The surface that this binder covers is a shallow, mostly helical face with a greasy centre and charged edges. Aromatic and aliphatic side chains lie beside serines, a threonine and several basic residues, so a binder must bury hydrophobic surface while also answering hydrogen-bonding groups and charge. The target is Integrator complex subunit 10 from the ant Cyphomyrmex costatus, possibly one domain of it; Integrator acts on RNA made by RNA polymerase II. Every structure and outcome here is a computational estimate drawn from predicted interfaces, and none has been measured.

Target sequence: MDNPLSKEDYLIMRAKKALPGDIYAAKSWLITARSLFPHSAKVQFEAYRIEKLSKNVKEAAKCFSEMFQNFPDDRDIWKEIETVTMCLRLEQCDSEAEFLCQMFQHIPQDLQHRLLIMTADHSEDTMEHCKLLLLLLRKFPQTIATHGPQV
Starting minibinder, 71 residues: DDEDDEDEDDEEFFGPKGFKKQVKAIKEFIKFRKANGDDMSEKEIFKKVAKRHSKRFKKLLKKVLKELDDD

The two are predicted to dock like this:
Amino acid sequence: MDNPLSKEDYLIMRAKKALPGDIYAAKSWLITARSLFPHSAKVQFEAYRIEKLSKNVKEAAKCFSEMFQNFPDDRDIWKEIETVTMCLRLEQCDSEAEFLCQMFQHIPQDLQHRLLIMTADHSEDTMEHCKLLLLLLRKFPQTIATHGPQV
Amino acid sequence: DDEDDEDEDDEEFFGPKGFKKQVKAIKEFIKFRKANGDDMSEKEIFKKVAKRHSKRFKKLLKKVLKELDDD
């Protein structure tokens, strides 16, 4: 008899139920959720996921930028951050990788820079760390003097 | 006229279809909210949602806000 759904979870549930048939409804539910619960990492991540599924590059970039700035420590958000940087290096992934690379180009340059620095700083695998540093230096050559050798 | 261009989503992402869906989502959320306690007025919900929409779509949502101001 009880309905334990929080208001955020209700809005997310309605968005998921509208997919895949009605993307306009799904986006409407998540815009409502983002408007009412701007401090929910779960809401921001789900809003990003809807834009990614609909292949809306510009809006996905806006959602990604917001969640990166607000909740980089969130587990799901951090995993997506890492996926984006891997796609930037690998290139030969599927259509998702092509979308993420395109989306990244719509992220403000200062956030692109911070994202690459942060993922390089958090990488524990030496090969991955080197690849991220090369990507960072290729895209932001000014970084050599400031952030490259953090050890 | 140039109907059937098909990709009206690209520029009118939240044109008439999106406007109708957005209003419906808010009204359904209001029904859910009333069943679980009332913490924000209908007017406030529409105002907050309007801030995240494009300038043109925001104007359409503000017409709904005028109706809510009367009550």
């Amino acid at each position: 008899m009880d309905n334990p759904l929080s208001k955020e979870d209700y809005l997310i549930m309605r968005a998921k139920k509208a997919l895949p048939g009605d993307i306009y409804a799904a986006k409407s539910w998540l815009i409502t959720a983002r408007s009412l619960f701007p401090h929910s990492a779960k809401v921001q991540f789900e809003a990003y996921r809807i834009e990614k599924l609909s292949k809306n590059v510009k809006e996905a970039a806006k959602c990604f930028s917001e969640m990166f700035q607000n909740f980089p420590d969130d587990r799901d958000i951090w995993k997506e951050i890492e996926t984006v940087t891997m796609c930037l290096r690998l290139e030969q992934c599927d259509s998702e990788a092509e979308f993420l690379c395109q989306m990244f180009q719509h992220i403000p340059q200062d956030l692109q820079h911070r994202l690459l620095i942060m993922t390089a700083d958090h990488s524990e695998d030496t090969m991955e760390h080197c690849k991220l540093l090369l990507l960072l230096l290729r895209k932001f050559p000014q970084t050599i003097a400031t952030h490259g050798p953090q050890v | 006229d140039d109907e059937d261009d098909e990709d009206e989503d690209d520029e009118e992402f939240f044109g008439p279809k999106g406007f109708k869906k957005q209003v419906k989502a808010i009204k359904e959320f209001i029904k859910f909210r009333k069943a679980n306690g009332d913490d924000m007025s209908e007017k406030e919900i529409f105002k907050k949602v309007a801030k995240r929409h494009s300038k043109r779509f925001k104007k359409l949502l503000k017409k709904v806000l005028k109706e809510l101001d009367d009550d």

In the starting design, the first binder helix carries most of the interface. Its Phe29 and Phe32 cover the target's Lys7 and Tyr10, with Phe29 also reaching Leu11 and Leu36. Ala25 sits against Ser28 and Trp29 of the target, Gln22 hydrogen-bonds to Ser28 and Thr32, and Lys17 lies on Tyr24. Lys21 and Glu28 form salt bridges with target Asp22 and Arg14. From the second helix, Ile45, Lys48, Val49 and Arg52 reach Leu36, Thr32 and the Arg34–Ser35 stretch. This design is the first parent, and each later design is compared with the parent of its moment.

The first design combines Gly18→Val and Arg52→Gly. Gly18, on the first helix, only grazes target Tyr24 and Ser28. Arg52 forms a salt bridge with Glu66, hydrogen-bonds to the backbone of Arg34, and lies against Arg34 and Ser35. The pair is strongly disfavored by the calculation, and the parent stays. The model finds no reliable placement, so no new contacts can be read. Glycine has no side chain to replace arginine's interactions, which may contribute, but the two mutations are not separated.

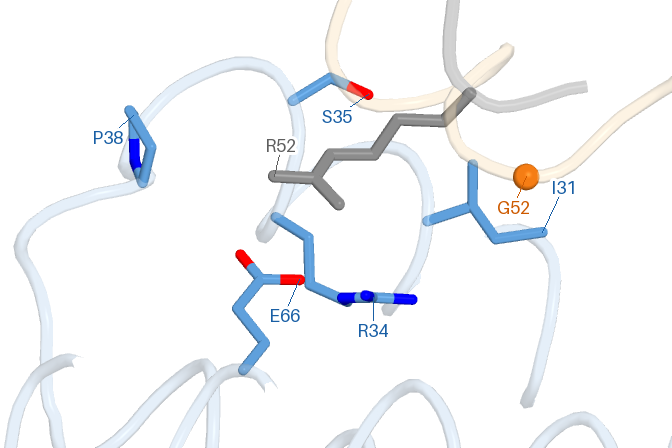
Arg52→Gly, laid onto the parent's pose, with the old side chain in gray, the new residue in orange and target residues Ile31, Arg34, Ser35, Pro38 and Glu66 in blue. Throughout, dashed lines are the polar contacts of just the one model drawn; a bond that most other predictions lack is treated as absent in the text.

Next come Ala25→Met and Val49→Ser. Ala25 rests on target Ser28 and Trp29, while Val49, on the second helix, covers Thr32. Predicted affinity is much lower, and the parent is kept. Again no dependable pose emerges. Methionine may be too large for the space alanine fills, though the loss of valine's hydrophobic surface could matter as well.

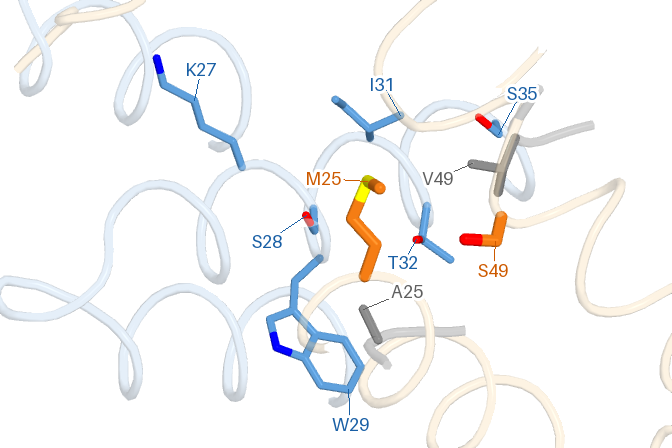
Ala25→Met and Val49→Ser, laid onto the parent's pose, near target Ser28, Trp29 and Thr32.

Another design carries Lys21→Met and Arg52→Gln. Lys21 pairs with target Asp22 and lies along Tyr24 and Ala25; Arg52 has the contacts described above. By the model, this design is less likely to bind than the parent, which remains in place. Met21 still covers Tyr24 and Ala25 but has no charge for Asp22, and Gln52 touches only Ser35. The likely cost is the loss of two salt bridges, one at each site.

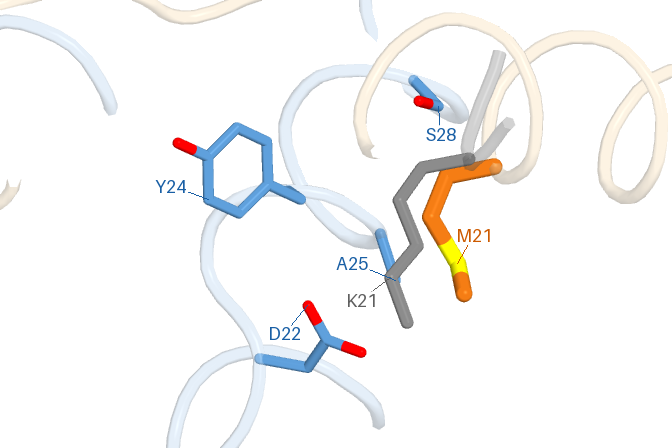
Lys21→Met beside target Asp22, Tyr24, Ala25 and Ser28.

Phe32→Trp is then paired with Asn36→Gln, both on the first helix. Phe32 covers target Lys7 and Tyr10, and Asn36 has no steady contact with the target. The calculation strongly favors this design, and both mutations carry forward into a new parent. Trp32 keeps the same two neighbours, Gln36 still touches nothing, and binder Arg33 now lies against Lys7, while Lys48 loses its contact with Leu36. Tryptophan's larger aromatic surface is a plausible source of the predicted gain, but the pair was tested only together.

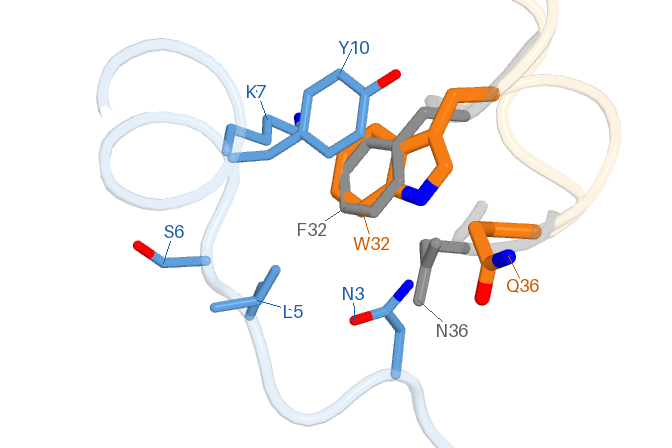
Phe32→Trp and Asn36→Gln, near target Asn3, Leu5, Ser6, Lys7 and Tyr10.

With Trp32 and Gln36 in the parent, the next mutations are Glu28→Val and Gln36→Thr. Glu28 forms a salt bridge with target Arg14 and rests on Trp29; Gln36 is free of the target. A large predicted loss follows, and neither mutation is kept. The pose is too uncertain to describe. Valine cannot pair with Arg14, which is a reasonable partial explanation.

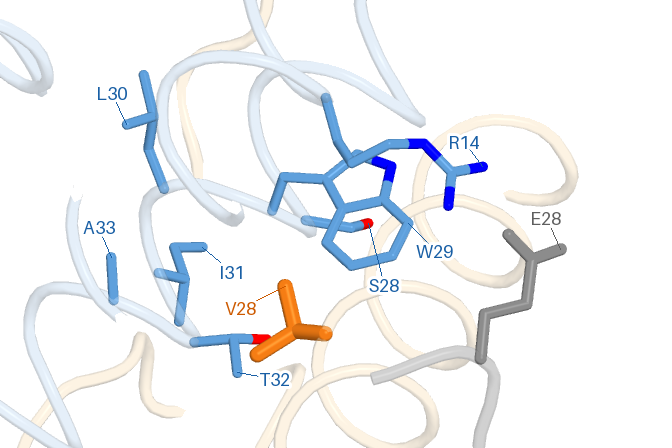
Glu28→Val, laid onto the parent's pose, near target Arg14, Ser28 and Trp29.

Asp5→Tyr and Arg52→Asp are tried together. Asp5 lies in the loop at the start of the binder and makes no steady contact, whereas Arg52 still bridges to Glu66 and lies along Arg34 and Ser35. The calculation disfavors the pair, so the parent is unchanged. Tyr5 contacts nothing, and Asp52 only brushes Ser35, although Phe14 and Gln22 of the binder now reach Ile31. An aspartate facing Glu66 brings like charges together where there was a salt bridge, a likely part of the loss.

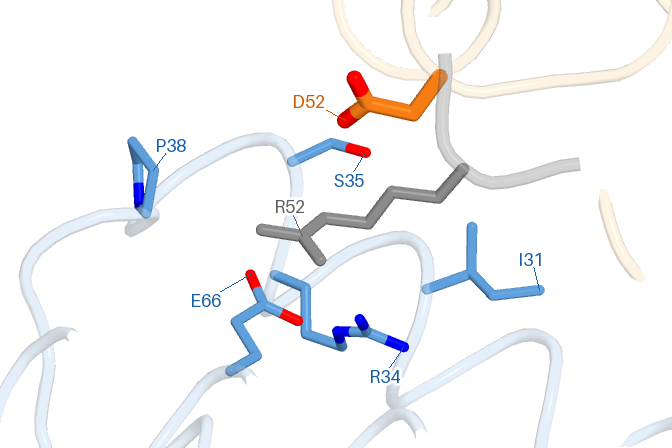
Arg52→Asp near target Ile31, Arg34, Ser35, Pro38 and Glu66.

The following design changes Gln22→Asp and Phe29→Ala. Gln22 hydrogen-bonds to Ser28 through both its backbone and its side chain, and to Thr32 as well. Phe29 covers Lys7, Tyr10, Leu11 and Leu36. Predicted affinity falls steeply, and the parent holds its place. No trustworthy pose is available. Alanine gives up nearly all of phenylalanine's hydrophobic surface, which probably hurts, but the change at Gln22 may share the blame.

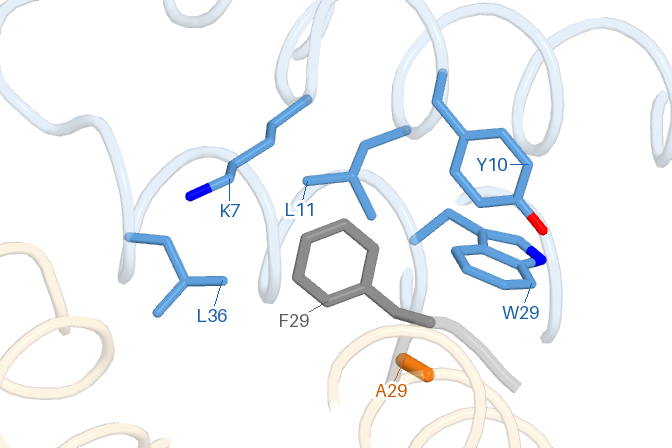
Phe29→Ala, laid onto the parent's pose, near target Lys7, Tyr10, Leu11, Trp29 and Leu36.

Ile26→Val comes with Phe29→Tyr. Ile26 lightly touches target Thr32, and Phe29 sits on the greasy patch just described. The model rates this design more likely to bind, a plain rather than dramatic gain, and both mutations enter the parent. Val26 still grazes Thr32. Tyr29 keeps Tyr10, Leu11 and Leu36 but leaves Lys7, whose salt bridge with binder Asp38 also disappears; Gln22 adds contact with Ile31. These contacts do not clearly explain the gain, though tyrosine does keep the aromatic ring.

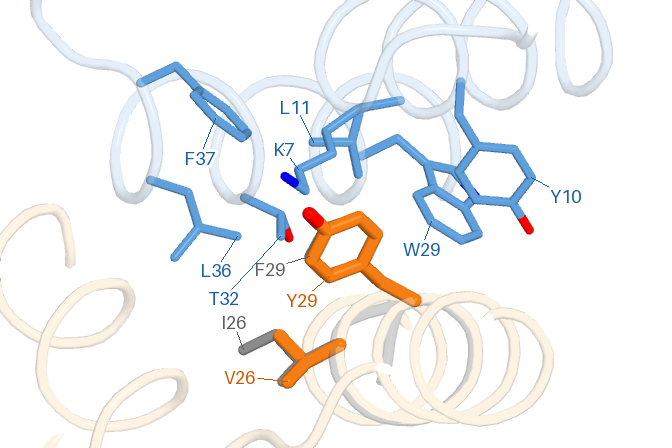
Phe29→Tyr and Ile26→Val near target Lys7, Tyr10, Leu11, Thr32 and Leu36.

Against this newer parent, Asp10→Pro is combined with Gln22→Arg. Asp10 is a loop residue without steady contact; Gln22 holds its hydrogen bonds to Ser28 and Thr32 and lies against Ser28 and Ile31. The result is strongly disfavored, and the parent stands. Arg22 keeps its backbone hydrogen bond and its packing but loses the side chain's hydrogen bonds. That loss is a likely contributor, even though Tyr29 and Asp38 regain contact with Lys7.

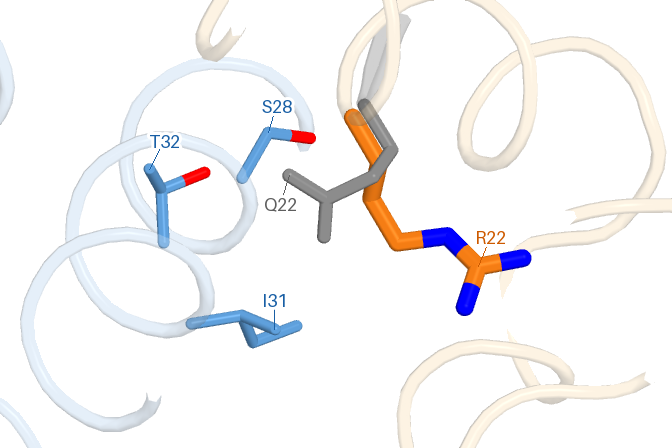
Gln22→Arg beside target Ser28, Ile31 and Thr32.

Gln22→Arg appears again, now with Lys17→Asp. Lys17 lies against target Tyr24, and Gln22 plays the part just described. This design is much less likely to bind, by the model, and is set aside. Asp17 loses Tyr24 altogether, while Arg22 touches Ser28 and Ile31 without any hydrogen bond. Both sites therefore lose interactions, and their separate costs cannot be told apart.

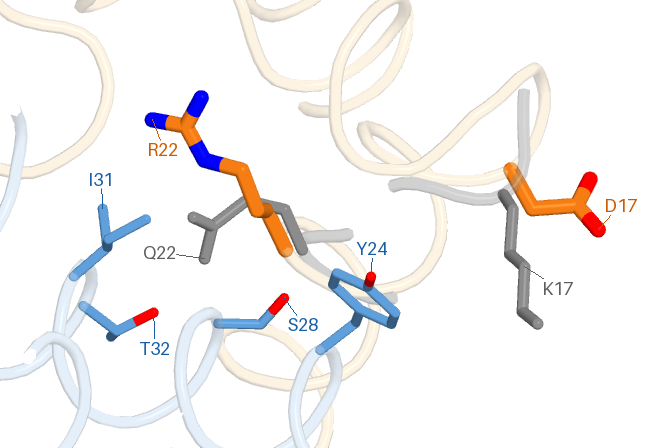
Gln22→Arg and Lys17→Asp near target Tyr24, Ser28, Ile31 and Thr32.

Glu11→His and Ala25→His form the next pair. Glu11, in the loop, makes only slight contact with target Lys27 and Asn56; binder Ala25 rests on Ser28 and Trp29. A severe predicted loss results, and the parent is retained. His11 touches nothing, yet His25 hydrogen-bonds to Ser28 and Trp29 and also meets the target's own Ala25. More contacts do not mean a better prediction here; the bulkier ring may crowd a place that suits a small residue.

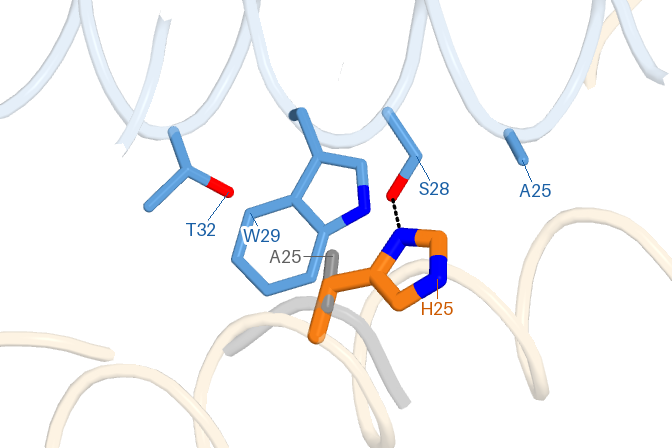
Ala25→His near target Ala25, Ser28, Trp29 and Thr32.

Val26→Asn and Arg33→Tyr are both on the first helix. Val26 skims Thr32, and Arg33 lies against Lys7 despite their matching charges. The calculation disfavors this design heavily, leaving the parent as it was. Asn26 gains a hydrogen bond to Thr32, while Tyr33 loses Lys7. The contacts alone do not account for so large a drop, and neither mutation can be singled out.

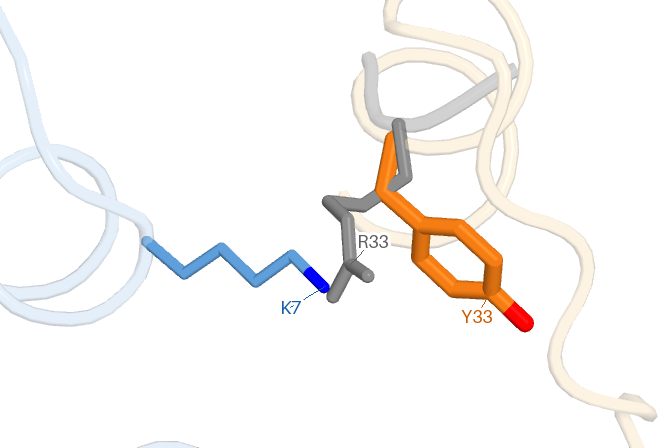
Arg33→Tyr near target Lys7.

His53→Gln is tested with Leu65→Ile. His53, in the loop after the second helix, rests on target Ile31; Leu65, on the third helix, is away from the target. Predicted affinity is lower, though not drastically, and the parent continues. Gln53 barely reaches Ile31, and Ile65 remains without contact. Losing the histidine ring's surface against Ile31 may explain part of this, despite a new hydrogen bond from Glu12's backbone to Tyr24.

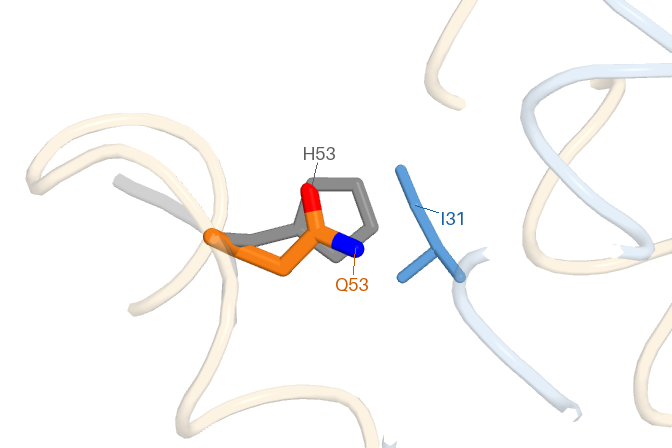
His53→Gln beside target Ile31.

Glu11→Pro is joined by Tyr29→Leu. Glu11 makes its slight contacts with Lys27 and Asn56, and Tyr29 covers Tyr10, Leu11 and Leu36. The model predicts a large loss, and the parent does not change. With no reliable pose, the new contacts are unknown. Leucine is hydrophobic but lacks an aromatic ring, which may matter here; proline in the loop could also be responsible.

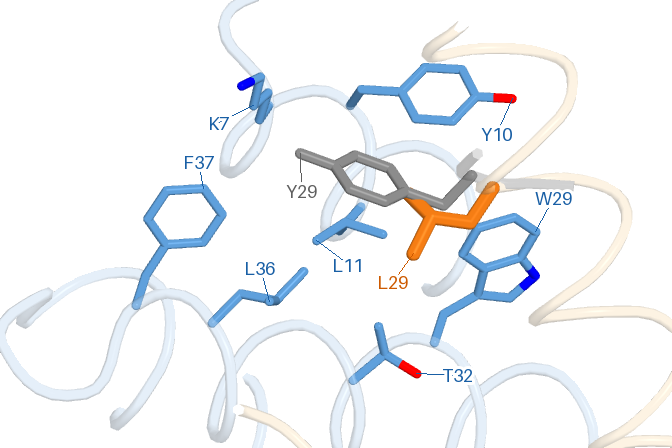
Tyr29→Leu near target Lys7, Tyr10, Leu11, Trp29 and Leu36.

The next design holds Glu12→Leu and Gln22→Asp. Glu12 only skirts target Lys62, and Gln22 retains its hydrogen bonds and its packing on Ser28 and Ile31. Binding is predicted to be far weaker, so the parent persists. Leu12 contacts nothing. Asp22 still hydrogen-bonds to Ser28, but it loses Thr32 and the packing on Ile31, consistent with a shorter side chain.

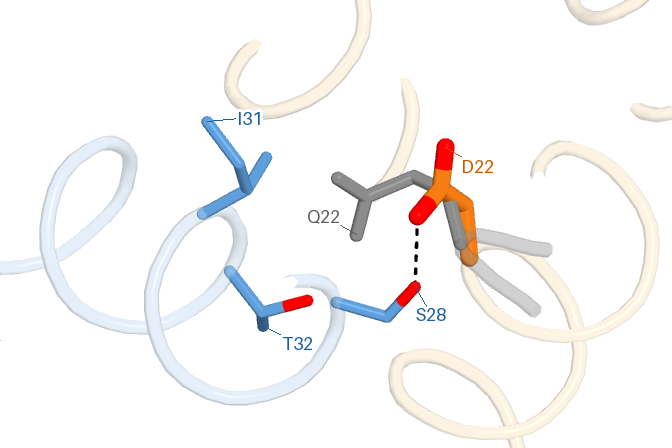
Gln22→Asp beside target Ser28, Ile31 and Thr32.

Tyr29→Asp is made with Lys48→Ser. Tyr29 covers the Tyr10, Leu11 and Leu36 patch, while Lys48, on the second helix, grazes Ser35 and Leu36. The calculation strongly disfavors the pair, and the parent is again retained. No pose can be trusted. A charged aspartate is poorly suited to greasy surroundings, a likely though unisolated cause.

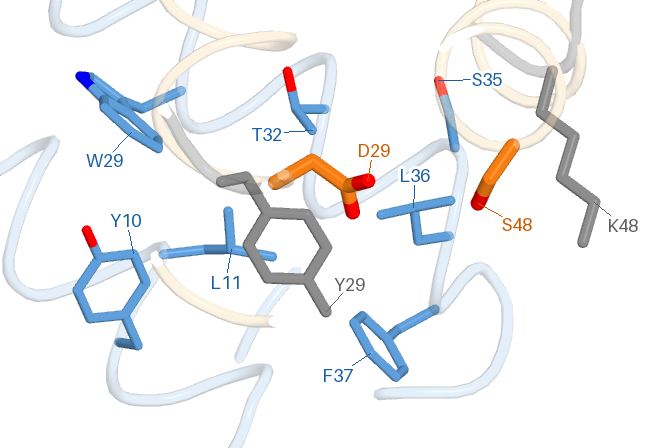
Tyr29→Asp and Lys48→Ser near target Tyr10, Leu11, Ser35 and Leu36.

The best design overall is thus the parent carrying Phe32→Trp, Asn36→Gln, Ile26→Val and Phe29→Tyr, and the calculation favors it strongly over the starting design.

Best design: DDEDDEDEDDEEFFGPKGFKKQVKAVKEYIKWRKAQGDDMSEKEIFKKVAKRHSKRFKKLLKKVLKELDDD

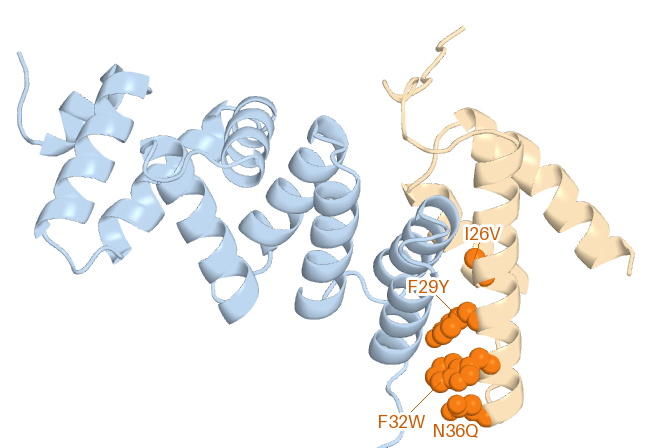
The whole complex, with the target in pale blue, the binder in pale orange and the side chains that differ from the start as orange spheres.

The predictions favor a binder whose first helix lays aromatic side chains on the target's Tyr10 region. Position 32 does well with tryptophan, beside Lys7 and Tyr10. Position 29 seems to want an aromatic ring over Tyr10, Leu11 and Leu36: tyrosine appears in the favored design, while alanine, leucine and aspartate all appear in strongly disfavored ones. Position 25 is best left as alanine against Ser28 and Trp29, since both larger replacements fare badly. Position 22 favors glutamine, which is neutral and long enough to serve Ser28 and Thr32 together; neither arginine nor aspartate keeps the hydrogen bond to Thr32 in any readable pose.

Around this core, the model favors charges that complement the target: Lys21 toward Asp22, Glu28 toward Arg14, and Arg52 toward Glu66. All three replacements tried at position 52 are disfavored. His53 appears useful against Ile31. What to avoid is bulk at position 25, lost aromatic surface at position 29, and neutral or reversed charge where a salt bridge exists. Because every design changes two residues at once, these lessons are firmest at positions 22, 25, 29 and 52, where different replacements or partners point the same way, and more tentative elsewhere.